Designing a minibinder against an ArsR/SmtB family transcription factor

How can a binder grip a surface made largely of alanines and other nonpolar side chains, with charged and polar groups scattered among them? It must cover the greasy parts without crowding them or stranding a polar group away from water. That is the problem posed by this site on an ArsR/SmtB family metalloregulator from Pseudonocardiaceae.

Target sequence: MRSDDAISAAGLFKALADPVRVQLVALVRQAPAGEACFCDLADEFDMPQSSLSHHLKILVTAGVLSRERRGTWSWYRIEPGPLETLESLLQPGGPFREHPEDMARRGRCD

The starting binder, 81 residues with two helices facing the target: GDDDDDDDDDDDEEELLRQLEELAAEFRRLFKKIIELAAALSSGGGGDEDLRREYERAMREFSQIAKELADLLRDLWRARS

Structure prediction before any mutation:
């Protein structure tokens, strides 16, 4: 596992370190066709649209979501790489550990 | 015995990796729980106050786990740099 991957993953997790942003990701993931417009997302929250837009910008900047403007509203999708990468990076025996055999031996010395 | 390896860096990194795996399991569990709760709320459970409260709690717990993972990965990056 390269050190660049660890700092990139940390940025992705930091983008998810807010319950509003967690809900946004969940809503987009469940949306029909895997994408949701700002208007549909705004209906789920009781907050100013500028606050919601700020949260979405954080997720887009971190690479968790992609944004596409379609007329009046932006549409959001889950970026397929970052979340799959996070899941892969965190699995037991994943890239942070080099080999499951080595991890088992190091954890059971003596 | 033959423990001439007094290089403690491996032990510190091993502790970070162990903590990472524990947090990763909670991250995956909570994300799955959030997806299931969101689906339940959308499919007709939207007026269920207990379900919505559980959803909000799960989102807060997940965001805290994400924060801890971000901090831990930064520590791991520093240990390997």
């Amino acid at each position: 596992m390269r050190s660049d991957d660890a700092i990139s993953a940390a940025g992705l997790f930091k983008a998810l370190a807010d319950p509003v942003r967690v809900q946004l990701v969940a809503l987009v993931r469940q949306a029909p066709a895997g994408e949701a417009c700002f208007c549909d997302l705004a209906d789920e929250f009781d907050m100013p649209q500028s606050s919601l837009s700020h949260h979405l910008k954080i997720l887009v900047t971190a690479g968790v979501l992609s944004r596409e403007r379609r007329g009046t509203w932006s549409w959001y999708r889950i970026e397929p790489g970052p979340l799959e990468t996070l899941e892969s990076l965190l699995q037991p025996g994943g890239p942070f550990r080099e080999h499951p055999e080595d991890m088992a031996r190091r954890g059971r010395c003596d | 015995g033959d423990d001439d390896d007094d290089d403690d860096d491996d032990d510190d990194e091993e502790e970070l990796l162990r903590q990472l795996e524990e947090l990763a399991a909670e991250f995956r569990r909570l994300f799955k729980k959030i997806i299931e709760l969101a689906a339940a709320l959308s499919s007709g459970g939207g007026g269920d106050e207990d379900l919505r409260r559980e959803y909000e709690r799960a989102m807060r717990e997940f965001s805290q786990i994400a924060k801890e993972l971000a901090d831990l990965l930064r520590d791991l990056w520093r240990a390997r740099s």

All structures and binding changes here are computed predictions, and none is confirmed by measurement. Mutations are always in the binder, and each candidate is built on the running best, initially the starting design.

1. Binder Leu17 rests on target Phe96 and Arg97, Arg18 grazes Arg97, and Ile35 lies against target Ala26, all from the first helix. Statement: L17M/R18L/I35L would impair predicted recognition of the target. True? Result: Not true; predicted recognition stays about steady, and the running best is unchanged. Met17 keeps only Phe96, Leu18 has no lasting contact, and Leu35 reaches target Arg29 as well as Ala26. Positions 17 and 35 seem to tolerate these exchanges of one nonpolar chain for another.

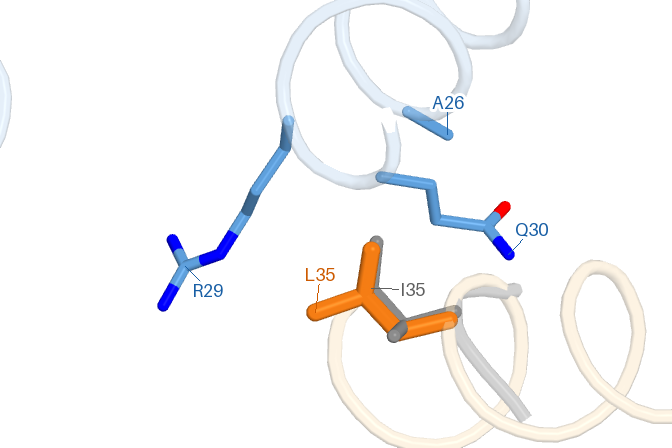
I35L beside target Ala26, Arg29 and Gln30; in the close-ups, the old side chain is gray, the new one orange and target residues blue. Dashes in these pictures mark polar contacts in a single prediction; the discussion ignores those that don't recur across predictions.

2. Binder Glu21 forms a salt bridge with target Arg97. On the second helix, Arg60 touches target Pro19, and Ser63 sits against Ala17, Asp18 and Pro19. If E21Q/R60Y/S63A were the only difference from the running best, would predicted binding remain the same? Result: Yes, roughly, so nothing is carried forward. Gln21 loses the salt bridge, Tyr60 only brushes Pro19, Ala63 keeps all the serine's neighbors, and binder Trp77 gains target Ala6. Neither the salt bridge nor the serine hydroxyl appears essential.

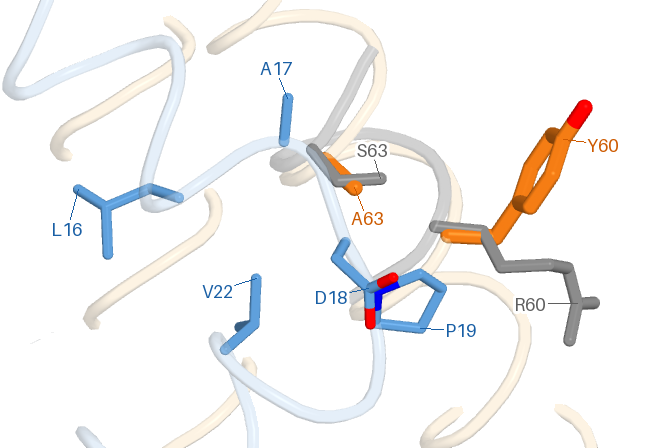
S63A and R60Y near target Ala17, Asp18 and Pro19.

3. Binder Ala39 skims target Gln30, Ser42 has no regular partner, and Ala66 nestles against target Phe13 and Leu16. So if I introduce A39R/S42Y/A66K, does predicted binding go down? Result: Yes, it drops sharply, and the candidate is discarded. No reliable complex emerges, so the new contacts are unknown. A long, charged lysine plausibly fits badly where a methyl group meets a nonpolar surface, although the other mutations may contribute.

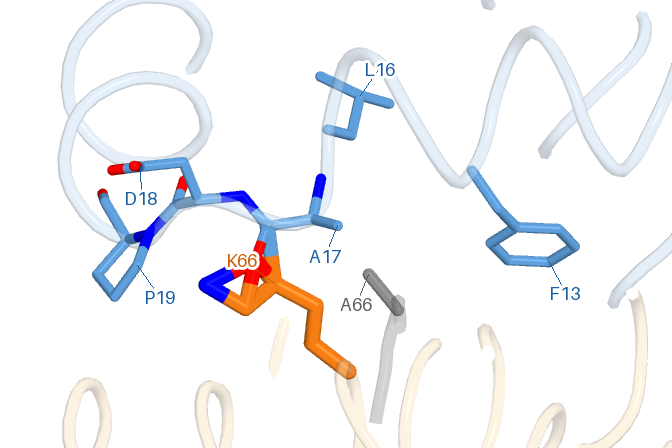
A66K with target Phe13, Leu16 and Ala17.

4. Binder Arg18 lies at the fringe near target Arg97, while Arg60 and Ser63 meet the target loop leading into Pro19. Is the R18T/R60W/S63I variant predicted to be a poorer binder than the running best? Result: Yes, a poorer binder, and it is set aside. Its placement on the target is uncertain. Arg18 and Arg60 have each been replaced before without evident cost, so suspicion falls on the branched isoleucine, which may need more room than serine or alanine.

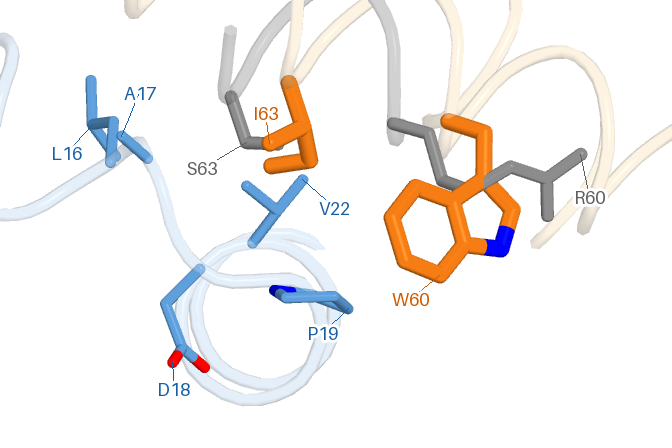
S63I and R60W by target Ala17, Asp18 and Pro19.

5. Binder Tyr55 leans on target Gln23, Ser63 faces the loop, and Leu73 covers target Ala9, Ala10, Phe13 and Phe96. Statement: Y55S/S63M/L73I would impair predicted recognition. True? Result: True, it would be severely impaired, and the running best stands. The model finds no convincing arrangement. Serine may lose the tyrosine's reach, methionine may crowd the loop, and isoleucine branches closer to the backbone than leucine; these effects cannot be separated.

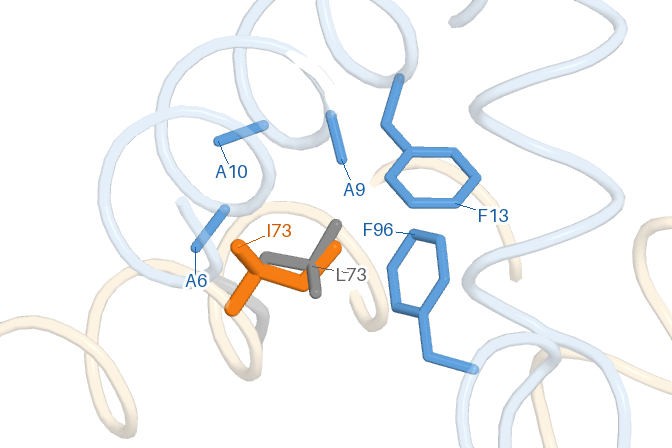
L73I among target Ala9, Ala10, Phe13 and Phe96.

6. Binder Phe31 lies along target Arg29, and Leu73 occupies the nonpolar patch around target Phe13. If F31Y/L73M were the only difference, would predicted binding remain the same? Result: Yes, about the same, and the running best is retained. Tyr31 adds a hydrogen bond to Arg29, and Met73 touches the same residues as leucine. The new bond may do little more than replace bonds to water, while flexible methionine apparently adapts to the patch.

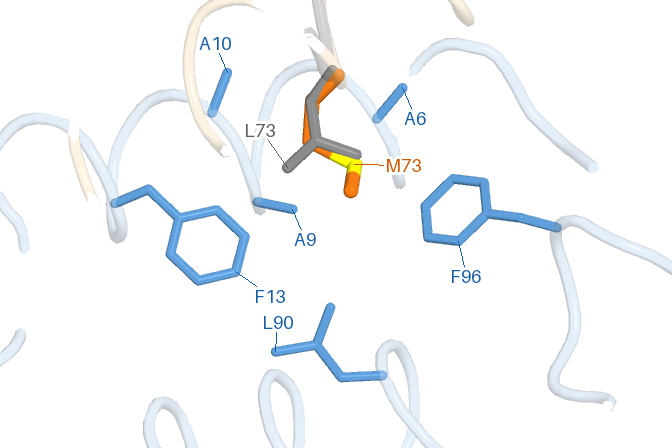
L73M with target Ala9, Ala10, Phe13 and Phe96.

7. Binder Leu17 contacts target Phe96 and Arg97, Ser63 adjoins target Asp18, and Lys67 just reaches target Ala17. So if I introduce L17A/S63D/K67Q, does predicted binding go down? Result: Yes, steeply, and the mutations are dropped. With no trustworthy structure, the cause is conjecture: Asp63 would put a negative charge beside target Asp18, and alanine at binder position 17 would cover less of Phe96.

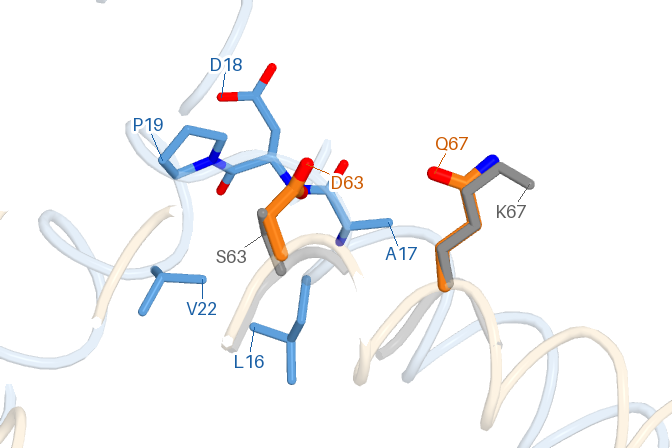
S63D and K67Q near target Ala17, Asp18 and Pro19, with the variant laid onto the earlier design's pose.

8. Binder Arg60 and Ser63 both touch target Pro19, and Arg80, near the binder's end, hydrogen-bonds to the backbone of target Phe96. Is R60M/S63G/R80L predicted to be a poorer binder? Result: Yes, a far poorer one, so it is not kept. No well-defined complex is found. Glycine offers no side chain to the loop and tends to destabilize helices, so position 63 may need to be small without being empty. The two lost arginines complicate that reading.

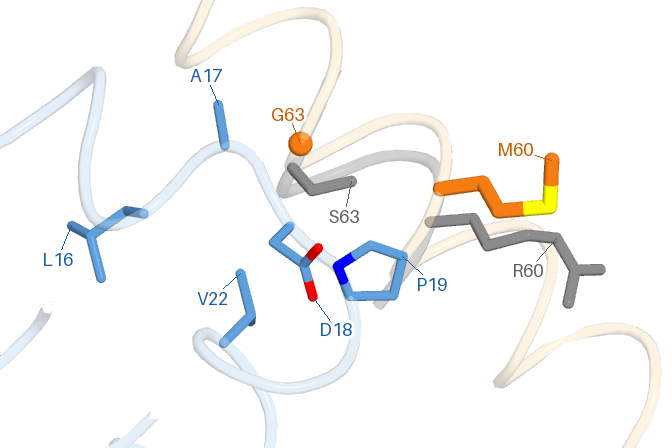
S63G and R60M beside target Ala17, Asp18 and Pro19.

9. Binder Ala66 meets target Phe13 and Leu16, whereas Leu76 has no consistent contact. Statement: A66Y/L76I would impair predicted recognition. True? Result: True, it would be greatly impaired, and the candidate is rejected. Its binding geometry is unresolved. Both lysine and tyrosine at position 66 now accompany large losses, suggesting that the helix lies too close to the target here for a big side chain.

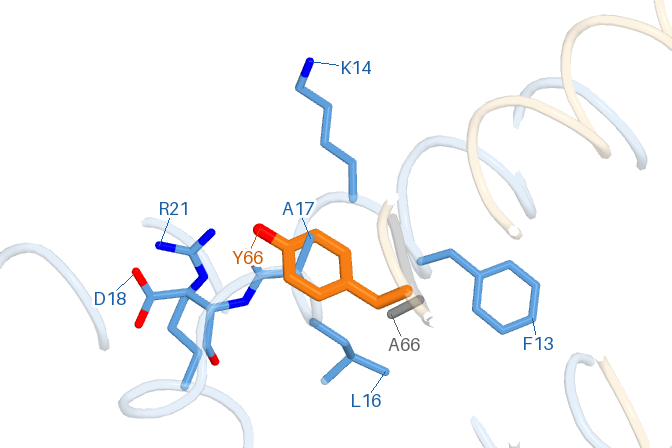
A66Y near target Phe13, Leu16 and Ala17, with the variant superimposed on the earlier design's pose.

10. Binder Leu17 sits on target Phe96 and Arg97, Arg28 lightly touches target Leu90, Gln91 and Pro92, and Ser42 has no stable contact. If L17E/R28V/S42G were the only difference, would predicted binding remain the same? Result: No, it would decrease, and the running best stays. The new contacts cannot be read with confidence. Glutamate is probably a poorer cover for Phe96 than leucine or methionine, and valine and glycine may also weaken the first helix.

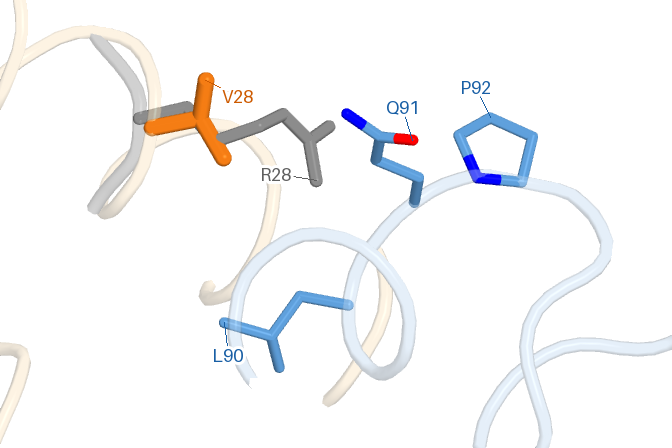
R28V next to target Leu90, Gln91 and Pro92.

11. Binder Asp10 has no steady partner, Glu21 pairs with target Arg97, and Leu73 lies over target Ala9, Ala10, Phe13 and Phe96. So if I introduce D10N/E21V/L73E, does predicted binding go down? Result: Yes, it drops, and this candidate is left behind. It settles into no dependable position. Since candidate 2 tolerates losing the salt bridge, the likelier cause is the cost of burying a carboxylate on a nonpolar patch.

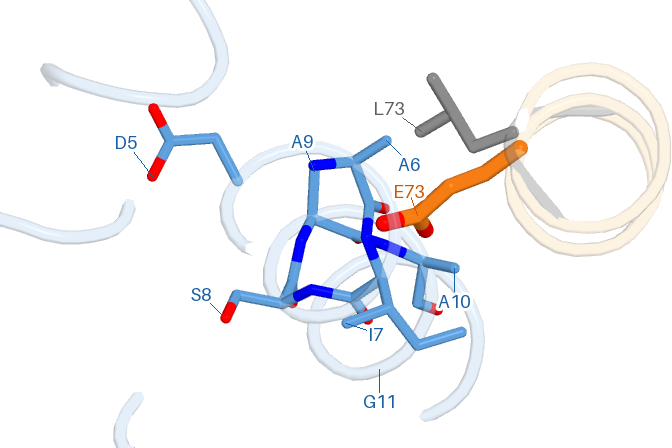
L73E near target Ala6, Ala9 and Ala10, with the variant overlaid on the earlier design's pose.

12. Binder Ala38 barely reaches target Gln30, Ser63 meets the Ala17 to Pro19 stretch of the target, and Leu73 covers the Phe13 patch. Is A38L/S63A/L73F predicted to be a poorer binder? Result: No, it is a far better binder and becomes the running best. Leu38 packs against target Ala26, Leu27 and Gln30, Ala63 keeps the loop contacts, and Phe73 adds target Ala6 and Leu89 to leucine's partners. Binder Trp77 gains Ala6, while Ala66 loses Phe13. S63A already appears in the neutral candidate 2, so wider nonpolar coverage at 38 and 73 is the likely explanation, though neither mutation is tested alone.

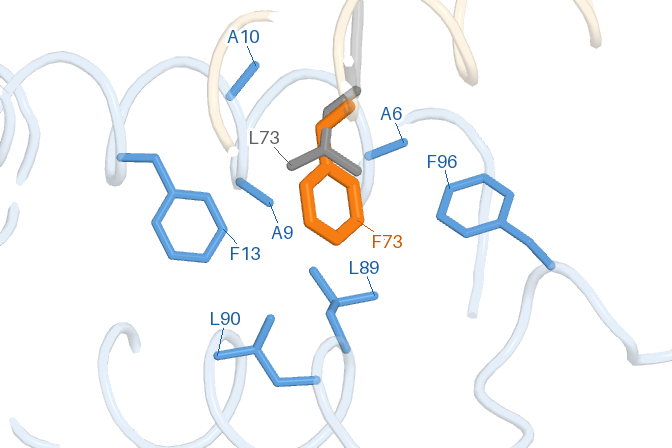
L73F with target Ala6, Ala9, Ala10, Phe13, Leu89 and Phe96.

13. Binder Leu38 spans target Ala26, Leu27 and Gln30, and Arg80 now only grazes target Phe96. Statement: L38F/R80F would impair predicted recognition. True? Result: True, it would be badly impaired, so the running best remains. Phe38 keeps Leu27 and Gln30 but loses Ala26, and Phe80 settles on Phe96. A flat ring may fit position 38 less well than leucine, but these modest contact changes do not explain so large a loss.

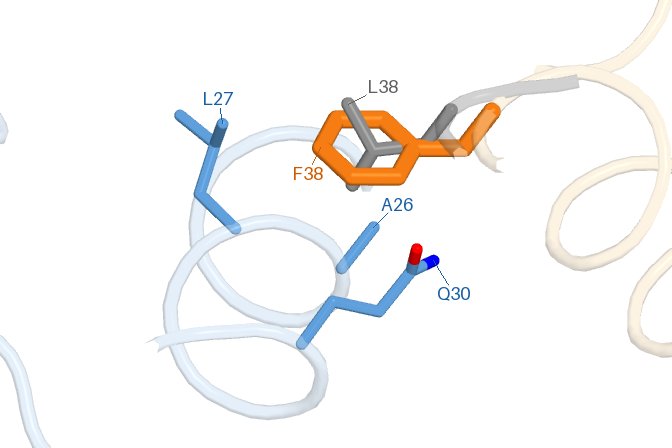
L38F beside target Ala26, Leu27 and Gln30.

14. Binder Ala70 sits against target Ala10, Phe13 and Lys14, and Arg80 has only its glancing contact with Phe96. If A70S/R80L were the only difference, would predicted binding remain the same? Result: No, it would increase, and both mutations are carried forward. Ser70 keeps alanine's neighbors and hydrogen-bonds to the backbone of Ala10, while Leu80 lies against target Met1 and Ser3. A small hydroxyl with a partner and extra packing at the helix end could each help. R80L also occurs in candidate 8, which hints that the loss there comes from its companions.

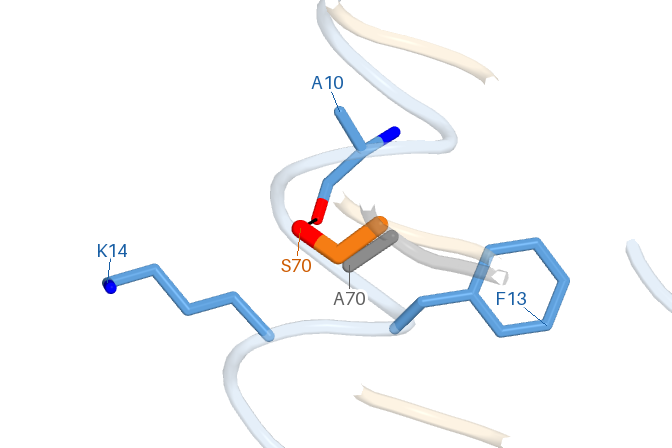
A70S with target Ala10, Phe13 and Lys14.

15. Binder Leu20 now skims target Leu90, Phe27 covers target Phe13, Leu16 and Leu90, and Phe73 touches target Met1, Ala6, Ala9, Ala10, Phe13 and Leu89. So if I introduce L20Y/F27N/F73Q, does predicted binding go down? Result: Yes, drastically, and the running best holds. No credible docking emerges. Replacing both rings around Phe13 with polar amides probably dismantles the hydrophobic core of the interface.

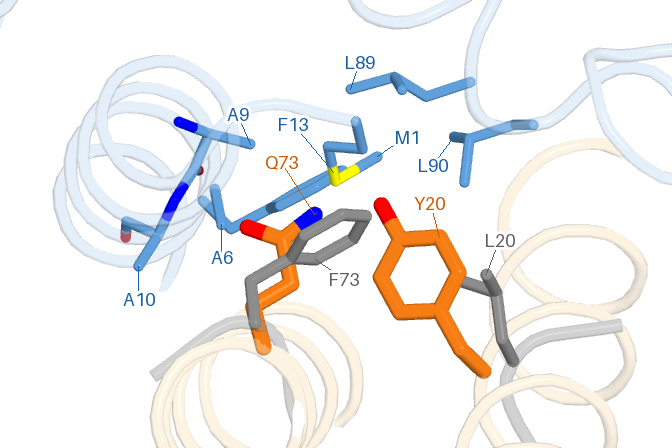
F73Q and L20Y near target Phe13, Leu89 and Leu90, with the variant placed on the earlier design's pose.

16. Binder Glu56 has no lasting contact, Met59 touches target Val22 and Gln23, and Trp77 rests on target Ser3, Ala6 and Ile7. Is E56N/M59A/W77A predicted to be a poorer binder? Result: No, it is a better binder and takes over as the running best. Asn56 hydrogen-bonds to Gln23, and Ala59 meets target Pro19 and Gln23. Ala77 retains Ala6 and Ile7 and forms a backbone hydrogen bond to Ser3, while binder Leu76 gains Ala6. Smaller side chains may let the helix lie closer, though the credit cannot be divided.

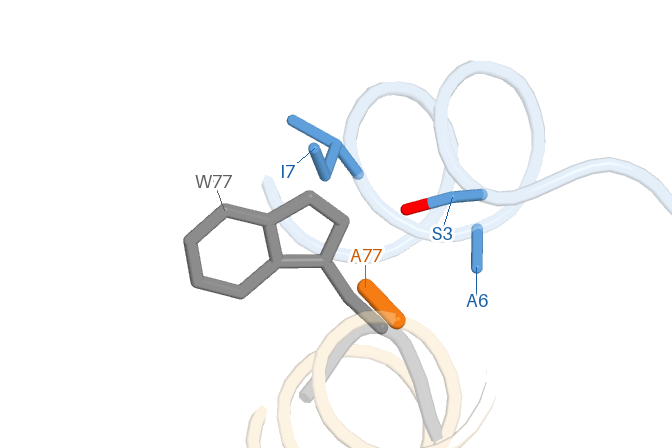
W77A near target Ser3, Ala6 and Ile7.

Candidate 16 is the best design overall, with a confidently modelled interface and far better predicted binding than the start. It carries A38L/E56N/M59A/S63A/A70S/L73F/W77A/R80L.

Final sequence: GDDDDDDDDDDDEEELLRQLEELAAEFRRLFKKIIELLAALSSGGGGDEDLRREYNRAAREFAQIAKELSDLFRDLARALS

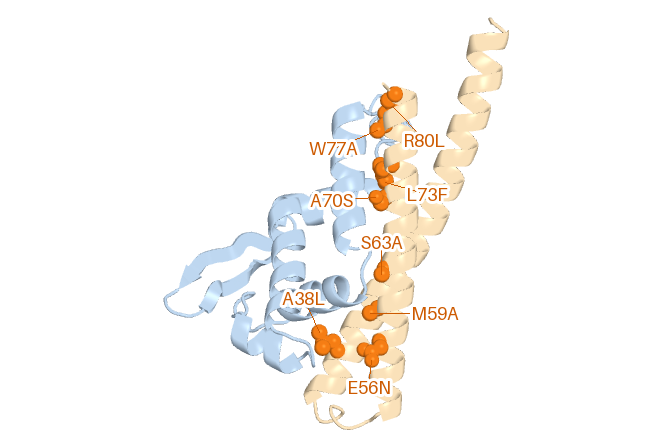
The whole final complex, with the target pale blue, the binder pale orange and side chains that differ from the start as orange spheres.

What does this target want? The predictions favor a nonpolar core, with binder Phe27, Leu69 and Phe73 around target Phe13, flanked by Leu17 and Leu20 on target Phe96 and by Leu38 on target Ala26 and Leu27. Along the second helix they favor small residues: alanine at 59, 63, 66 and 77, and serine at 70, with leucine at 80 against the target's N-terminus. Polar groups fit where they find partners, as Asn56 does with target Gln23 and Ser70 with the target backbone, although an added hydrogen bond need not bring a gain.

Most of this evidence comes from combined mutations. With that caution, the predictions argue against bulk at 63 or 66, glycine or aspartate at 63, polar or charged replacements at 27 or 73, alanine or glutamate at 17, and phenylalanines at 38 and 80 together.